# Side-chain edits in a nanobody against Med31

The target is Mediator of RNA polymerase II transcription subunit 31 (Med31), from Fungi incertae sedis.

Target sequence: MSEAIVPDSSMLSDSATQKTEPLNGMQEDKLAKERFEVELEFVQCLANPWYINFLAQQGYFDQPAFVNYLKYLRYWQKPEYARFVVYPNALAFLDLLQYQSFRDEMKKVEKATWVHEQQYFHWRWPNLQPQEE

Starting nanobody, numbered sequentially rather than by an antibody scheme: EVQLVESGGGLVQPGGSLRLSCAASGFTLSGYIMAWFRQAPGKEREFVAESYTPYLITYGASVVGRFTMSRDDSKNTVYLQMNSLRAEDTAVYYCAAKDKADVLKGKIYWGQGTLVTVSS

Backbone model:
């Protein structure tokens, strides 16, 4: 399962930095649809804190090309793309993954587990009392 | 250094509207998760809305469809447009901020609150 969802180096190159040669219209439409579907699937996997933990522990966040790919995928946060994302937490995690501090913390299984367990309670706001520090 | 100042609260009739403002200083909105909370007398503080970006906004179930959160980066200010107000929306409304770079352990900054009273 995990290997089918993790982009490989050729995908990172094609998506983040390089133009491909022009194709005929039918092939361009097919490739664009396939890219859309693969990117959407990957973005939605980011809703799972244990998948993020897996990516961190496998060293993907130490690869500049992979971090650039996460930056490239931010276009899914725009309304015209976000409407296809079933798990709203996927986009929240994508936004936080732009920060090295979050990527570093998610390498720890304890942090990923805590985030997973707290998803139902607005985990970003664990204290609901306004006067507490 | 980090400060949040709410304004725009007041007395309004049921079915009415109010727009709350939260002026932020000491940070740039883009680096922070911004949120609105409210606290009615005798109750615990309740989540109202949060914004990661101008486009990525989520709402509490009790207000979805009636309240809209937005922001103006040029004024470093977030807003809460409250429509179709009900008596149960009566509460002190608080603005909150949390640094995205320290989301797992970071401090939550709170404003002083602004009172909204919905009464006929």
């Amino acid at each position: 399962m995990s290997e089918a969802i993790v982009p490989d180096s050729s995908m990172l190159s094609d998506s983040a930095t390089q133009k491909t040669e022009p194709l005929n219209g039918m092939q361009e439409d097919k490739l664009a649809k396939e890219r859309f579907e693969v990117e959407l699937e990957f973005v939605q996997c980011l809703a799972n804190p244990w998948y993020i933990n897996f990516l961190a522990q496998q060293g993907y966040f130490d690869q500049p090309a992979f971090v650039n790919y996460l930056k490239y995928l931010r276009y899914w946060q725009k309304p015209e793309y976000a409407r296809f994302v079933v798990y709203p937490n996927a986009l929240a995690f994508l936004d936080l993954l732009q920060y090295q501090s979050f990527r570093d913390e998610m390498k720890k299984v304890e942090k990923a587990t805590w985030v997973h367990e707290q998803q139902y309670f607005h985990w970003r706001w664990p204290n609901l009392q306004p006067q507490e520090e | 250094e980090v400060q949040l100042v709410e304004s725009g609260g007041g007395l309004v009739q049921p079915g009415g509207s109010l727009r709350l403002s939260c002026a932020a200083s000491g940070f740039t909105l883009s680096g922070y998760i911004m949120a609105w909370f409210r606290q009615a007398p005798g109750k615990e503080r309740e989540f109202v809305a949060e914004s990661y970006t101008p486009y990525l906004i989520t709402y509490g179930a009790s207000v979805v469809g009636r309240f809209t959160m937005s922001r103006d980066d040029s004024k470093n200010t977030v807003y809460l447009q409250m429509n179709s107000l009900r008596a149960e929306d009566t509460a002190v409304y608080y603005c909150a901020a949390k640094d995205k770079a320290d989301v797992l352990k970071g401090k939550i900054y709170w404003g002083q609150g602004t009172l909204v009273t919905v009464s006929s």

All structures and binding effects described here are predicted by computer, not measured in a laboratory.

## CDR2 and its surroundings

The first mutant changes the binder's Tyr55 to Arg and Asp102 to Thr, and it ranks far worse than the starting design, our initial template. In the template, CDR2's Tyr55 rests on target Pro79, while CDR3's Asp102 only grazes target Ser101. The model cannot place the mutant with confidence. Both edits make the binder more positive, but neither can be singled out.

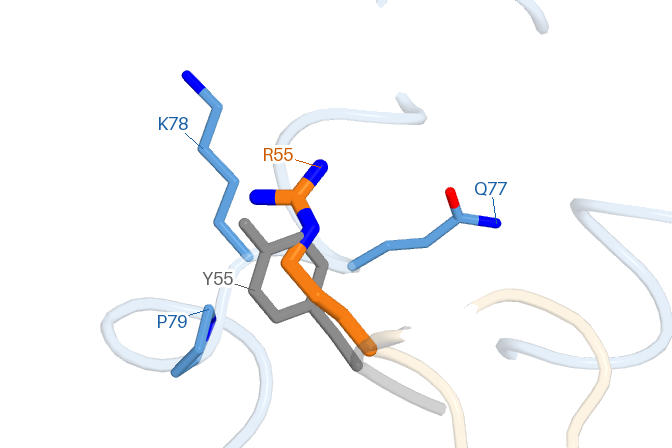
Tyr55 to Arg near Gln77, Lys78 and Pro79, with the old side chain gray, the new one orange and target residues blue. Only one of the repeated predictions is pictured each time, with dashes for its possible hydrogen bonds; some don't hold up in repeat predictions, and the text doesn't count them.

Changing Leu56 to Ile in CDR2 is predicted to be advantageous. Leucine packs against target Leu91, and isoleucine also reaches target Gln77, although binder Tyr52 loses contact with target Asp95. Branching closer to the backbone may fit this helical surface better while keeping its hydrophobic contact. This mutant becomes the template.

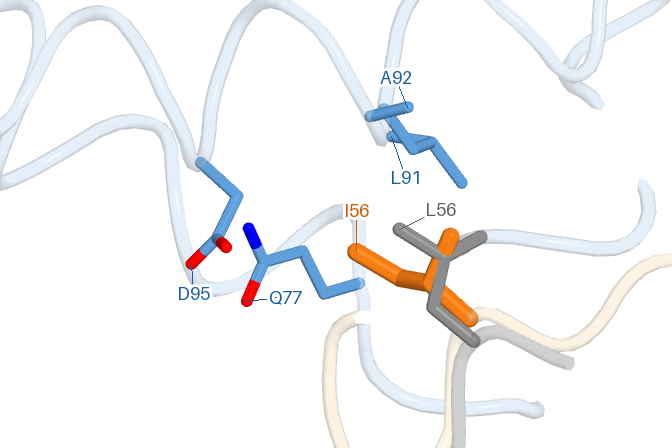
Leu56 to Ile, with target Gln77, Leu91, Ala92 and Asp95.

With Glu50 changed to Tyr in CDR2, the nanobody is far less likely to bind, by the model. Glu50 only brushes target His122 in this template's structure, but in the starting complex it forms a salt bridge with target Arg124 and a hydrogen bond to Trp125. The mutant has no reliable placement. A bulky, neutral ring is probably a poor substitute for that carboxylate.

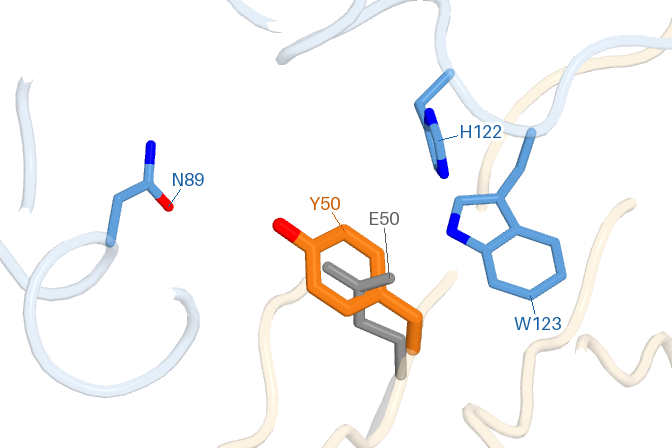
Glu50 to Tyr, with target Asn89, His122 and Trp123.

Tyr52 to Trp, together with Asp102 to Leu, is predicted to be severely damaging. Tyrosine lies against target Ala92 and Leu96, and tryptophan extends this to Asp95 and Arg124. Leucine at 102 makes no lasting target contact, and binder Leu104 loses target Trp114. These contacts do not explain so large a drop. Like the first mutant, this one removes Asp102, which might matter for the shape of CDR3, but that edit is not tested alone.

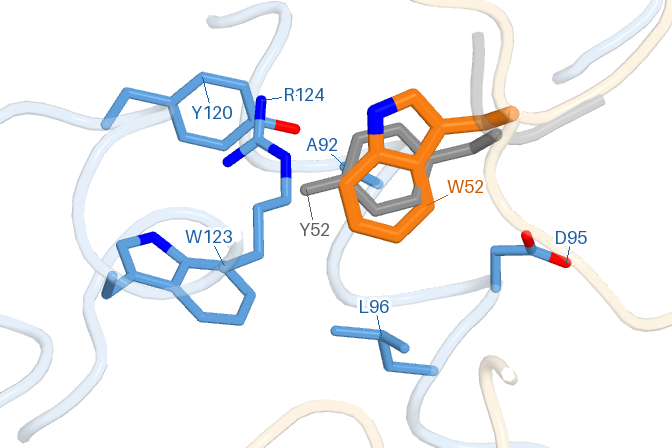
Tyr52 to Trp, with target Ala92, Asp95, Leu96 and Arg124.

Ile57 to Thr ranks about level with the template and is not carried forward. Neither side chain at this CDR2 position touches the target consistently, which may be why added polarity matters little.

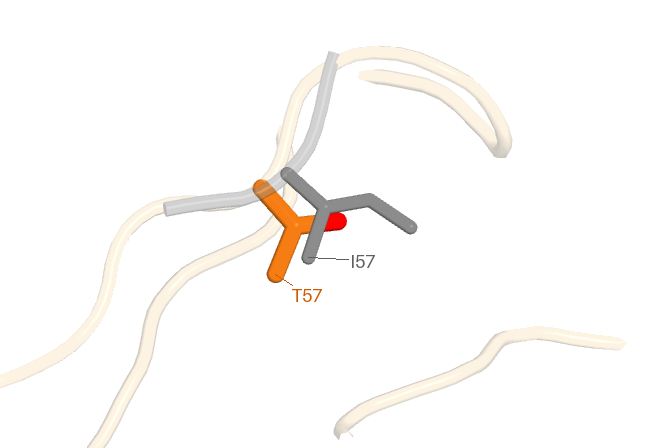
Ile57 to Thr, with no target residue close enough to be drawn.

## CDR3 and the helical surface around target Phe102

A mutant pairing Tyr55 to Glu with Leu104 to Phe ranks better. Position 55 gives up target Pro79 and merely skims Gln77. In CDR3, Leu104 packs against target Phe102, Glu105 and Trp114. Phenylalanine trades Trp114 for Met106, Lys111, Val115 and Trp123, while binder Lys105 loses a salt bridge to target Glu105. A broad ring plausibly suits this largely hydrophobic patch, though the gain belongs to the pair. Both edits enter the template.

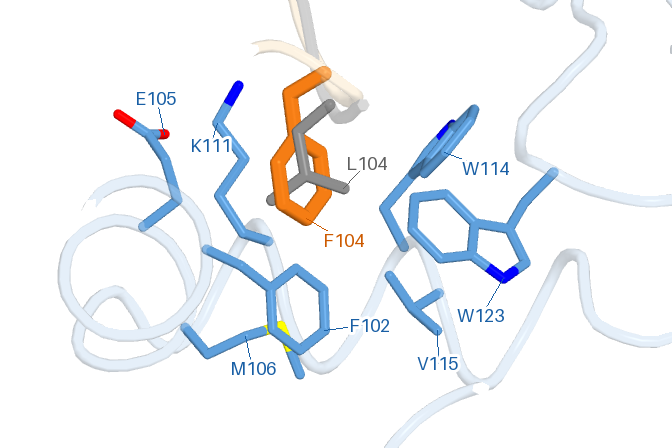
Leu104 to Phe, with target Phe102, Glu105, Met106, Lys111, Trp114, Val115 and Trp123.

## The surface around target Leu96, Arg124 and Trp125

Tyr52 to Ser makes binding less likely, by the model. In the current template, the tyrosine packs against target Ala92, Asp95, Leu96 and Arg124, and hydrogen-bonds to Arg124. Serine makes only glancing contact with Ala92 and Asp95. It keeps a hydroxyl but apparently lacks the reach to link the target's helix to its loop.

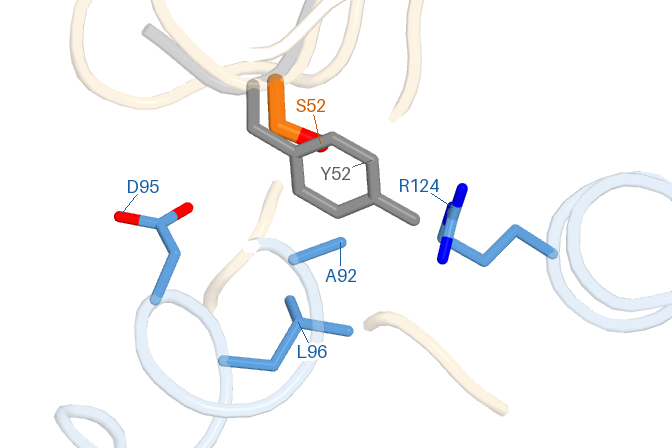
Tyr52 to Ser, with target Ala92, Asp95, Leu96 and Arg124.

In CDR1, Ile33 to Thr ranks far worse. Isoleucine lies against both Arg124 and Trp125 of the target. Threonine retains only Trp125, and binder Tyr52 loses target Leu96. The smaller, more polar side chain may fill this space poorly and leave the neighbouring tyrosine less well supported.

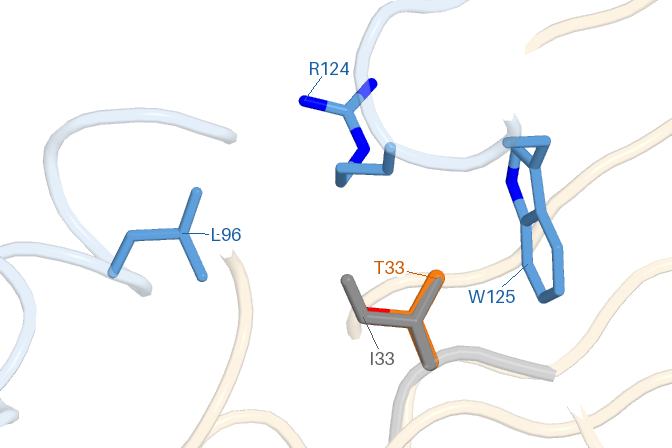
Ile33 to Thr, with target Leu96, Arg124 and Trp125.

The CDR3 edits Val103 to Ile and Ile108 to Val are predicted to be tolerated together, with little change in rank. Isoleucine at 103 adds target Leu96 to the existing contacts with Phe102 and Trp123, and valine at 108 preserves the packing on target Trp125 and Pro126. Binder Lys98 loses its hydrogen bond to the backbone of target Arg124. Gains and losses may roughly cancel, and the template stays as it is.

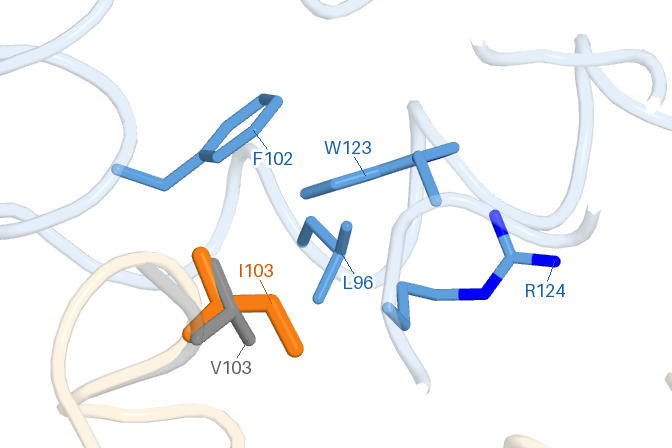
Val103 to Ile, with target Leu96, Phe102, Trp123 and Arg124.

Ile33 to Lys is predicted to be strongly damaging. Like threonine, lysine keeps target Trp125 but loses Arg124. The disturbance spreads: binder Tyr52 no longer packs on Arg124, Lys98 loses its hydrogen bond to that residue's backbone, and Val103 leaves target Phe102. A positive charge beside arginine may add to the cost, but the two replacements together suggest a need for well-fitted nonpolar bulk.

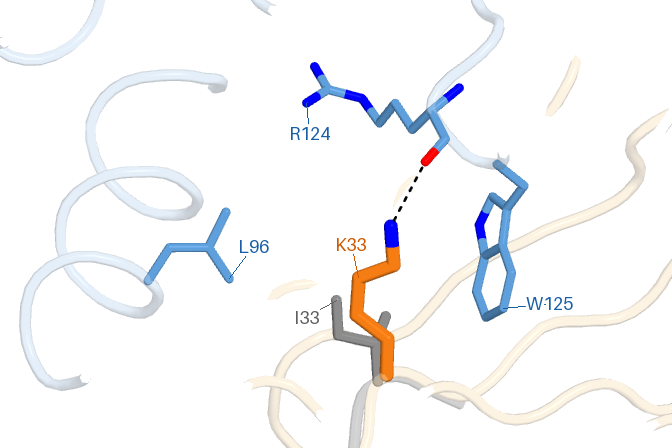
Ile33 to Lys, with target Leu96, Arg124 and Trp125.

Tyr52 to Thr ranks worse than the template. Threonine packs only on target Asp95, giving up Ala92, Leu96 and the hydrogen bond to Arg124. Binder Thr53 picks up contact with Asp95, but binder Lys100 stops packing on it, and Ala101 loses target Tyr99. As with serine, a short side chain seems unable to cover the surface that tyrosine spans.

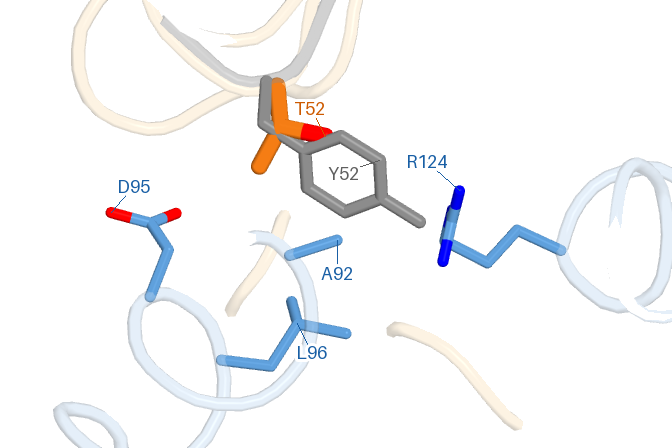
Tyr52 to Thr, with target Ala92, Asp95, Leu96 and Arg124.

Combining Thr53 to Met in CDR2 with Lys98 to Ile in CDR3 leaves the nanobody much less likely to bind, by the model. Thr53 lightly touches target Arg74 and Asp95, whereas methionine settles against Gln77. Isoleucine at 98 still meets target Trp125, but its side chain cannot hydrogen-bond to the Arg124 backbone, and binder Ile33 also loses Arg124. An earlier mutant loses that hydrogen bond at little net cost, so it may be only part of the explanation. Neither edit is isolated.

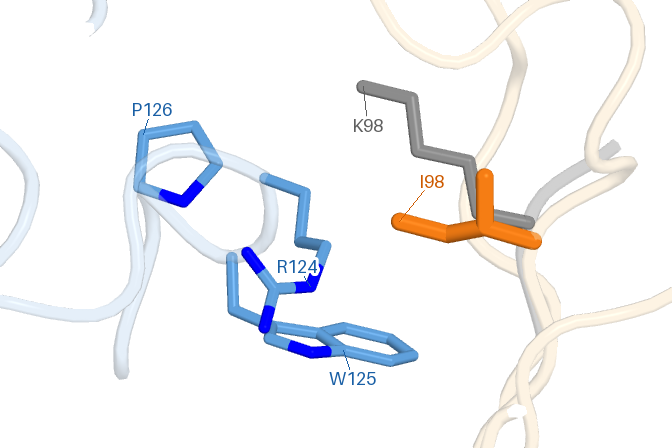
Lys98 to Ile, with target Arg124, Trp125 and Pro126.

Val103 to Phe leaves the ranking essentially unchanged and is not adopted. The ring keeps target Phe102 and Trp123 and adds Leu96 and Trp114. Meanwhile, binder Phe104 loses Trp123 and Ile33 loses Arg124. The site seems to accept a larger hydrophobic group, but at its neighbours' expense.

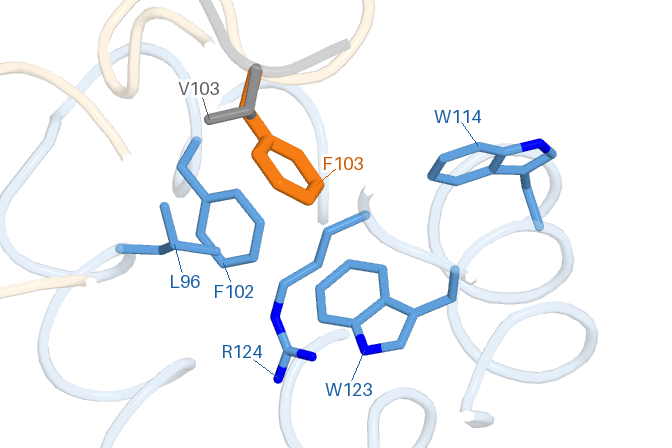
Val103 to Phe, with target Leu96, Phe102, Trp114, Trp123 and Arg124.

## Charges near target Arg74 and Arg124

Two CDR2 edits, Thr53 to Glu and Glu55 to Ser, are together predicted to be damaging. Where threonine makes only light contact, Glu53 forms a salt bridge with target Arg74 but also sits near the negative Asp95. Ser55 improves on glutamate's faint contact, hydrogen-bonding to the backbone of target Gln77 and packing on Pro79. Charge repulsion may outweigh these gains, although the pair does not show which edit is responsible.

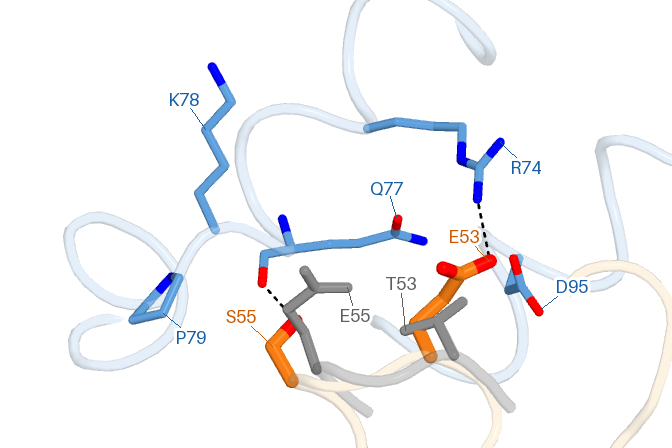
Thr53 to Glu and Glu55 to Ser, with target Arg74, Gln77, Pro79 and Asp95.

Glu50 to Asp with Ile108 to Arg ranks worse. The template's Glu50 forms a salt bridge with target Arg124 and a hydrogen bond to Trp125. Aspartate, one carbon shorter, makes no steady target contact, so the same charge apparently falls short of its partners. Arg108 keeps target Trp125 but loses the contact isoleucine makes with Pro126. Either change could contribute.

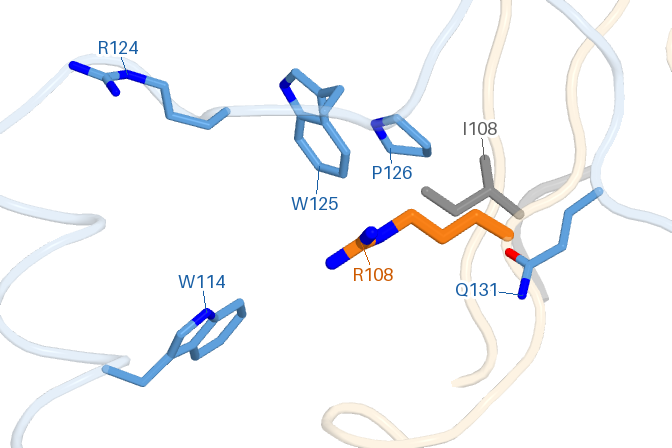
Ile108 to Arg, with target Arg124, Trp125 and Pro126.

## The interface as a whole

The best design carries Tyr55 to Glu, Leu56 to Ile and Leu104 to Phe. It ranks far better than the starting nanobody, and its predicted interface is moderately confident.

Final sequence: EVQLVESGGGLVQPGGSLRLSCAASGFTLSGYIMAWFRQAPGKEREFVAESYTPEIITYGASVVGRFTMSRDDSKNTVYLQMNSLRAEDTAVYYCAAKDKADVFKGKIYWGQGTLVTVSS

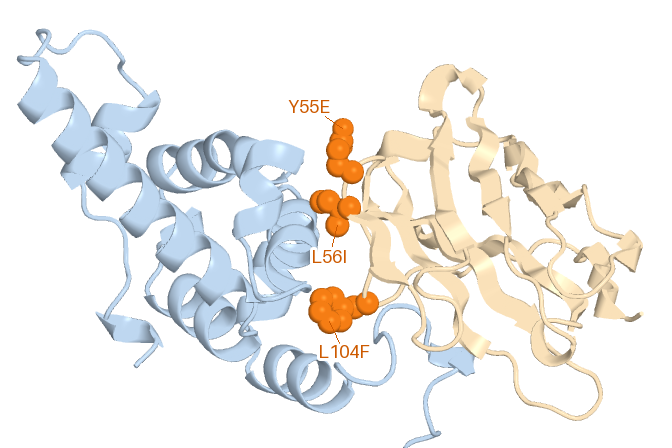
The final complex, with the target pale blue, the binder pale orange and side chains that differ from the start as orange spheres.

The predictions favor a binder that closely surrounds target Arg124 and Trp125. That means nonpolar isoleucine at binder position 33, a full-length glutamate at 50, and tyrosine at 52 to bridge from Arg124 to the helix bearing Leu96. Lys98 and a hydrophobic residue at 108 also line this site, though they are tested only in pairs. The unedited framework residue Phe37 adds packing on target Trp125 and Leu128.

On the target's helices, the model prefers isoleucine at binder position 56, against Gln77, Leu91 and Ala92. It also favors phenylalanine at 104, against the patch around target Phe102, at least alongside Glu55. Binder Lys100 supplies a salt bridge to target Asp95. Position 103 accepts larger hydrophobic residues without gain, and position 57 tolerates threonine.

The predictions argue against polar or charged residues at binder position 33, small ones at 52, and tyrosine at 50. With less certainty, they discourage shortening Glu50, replacing Asp102 or Lys98, and placing an acid at 53 beside target Asp95.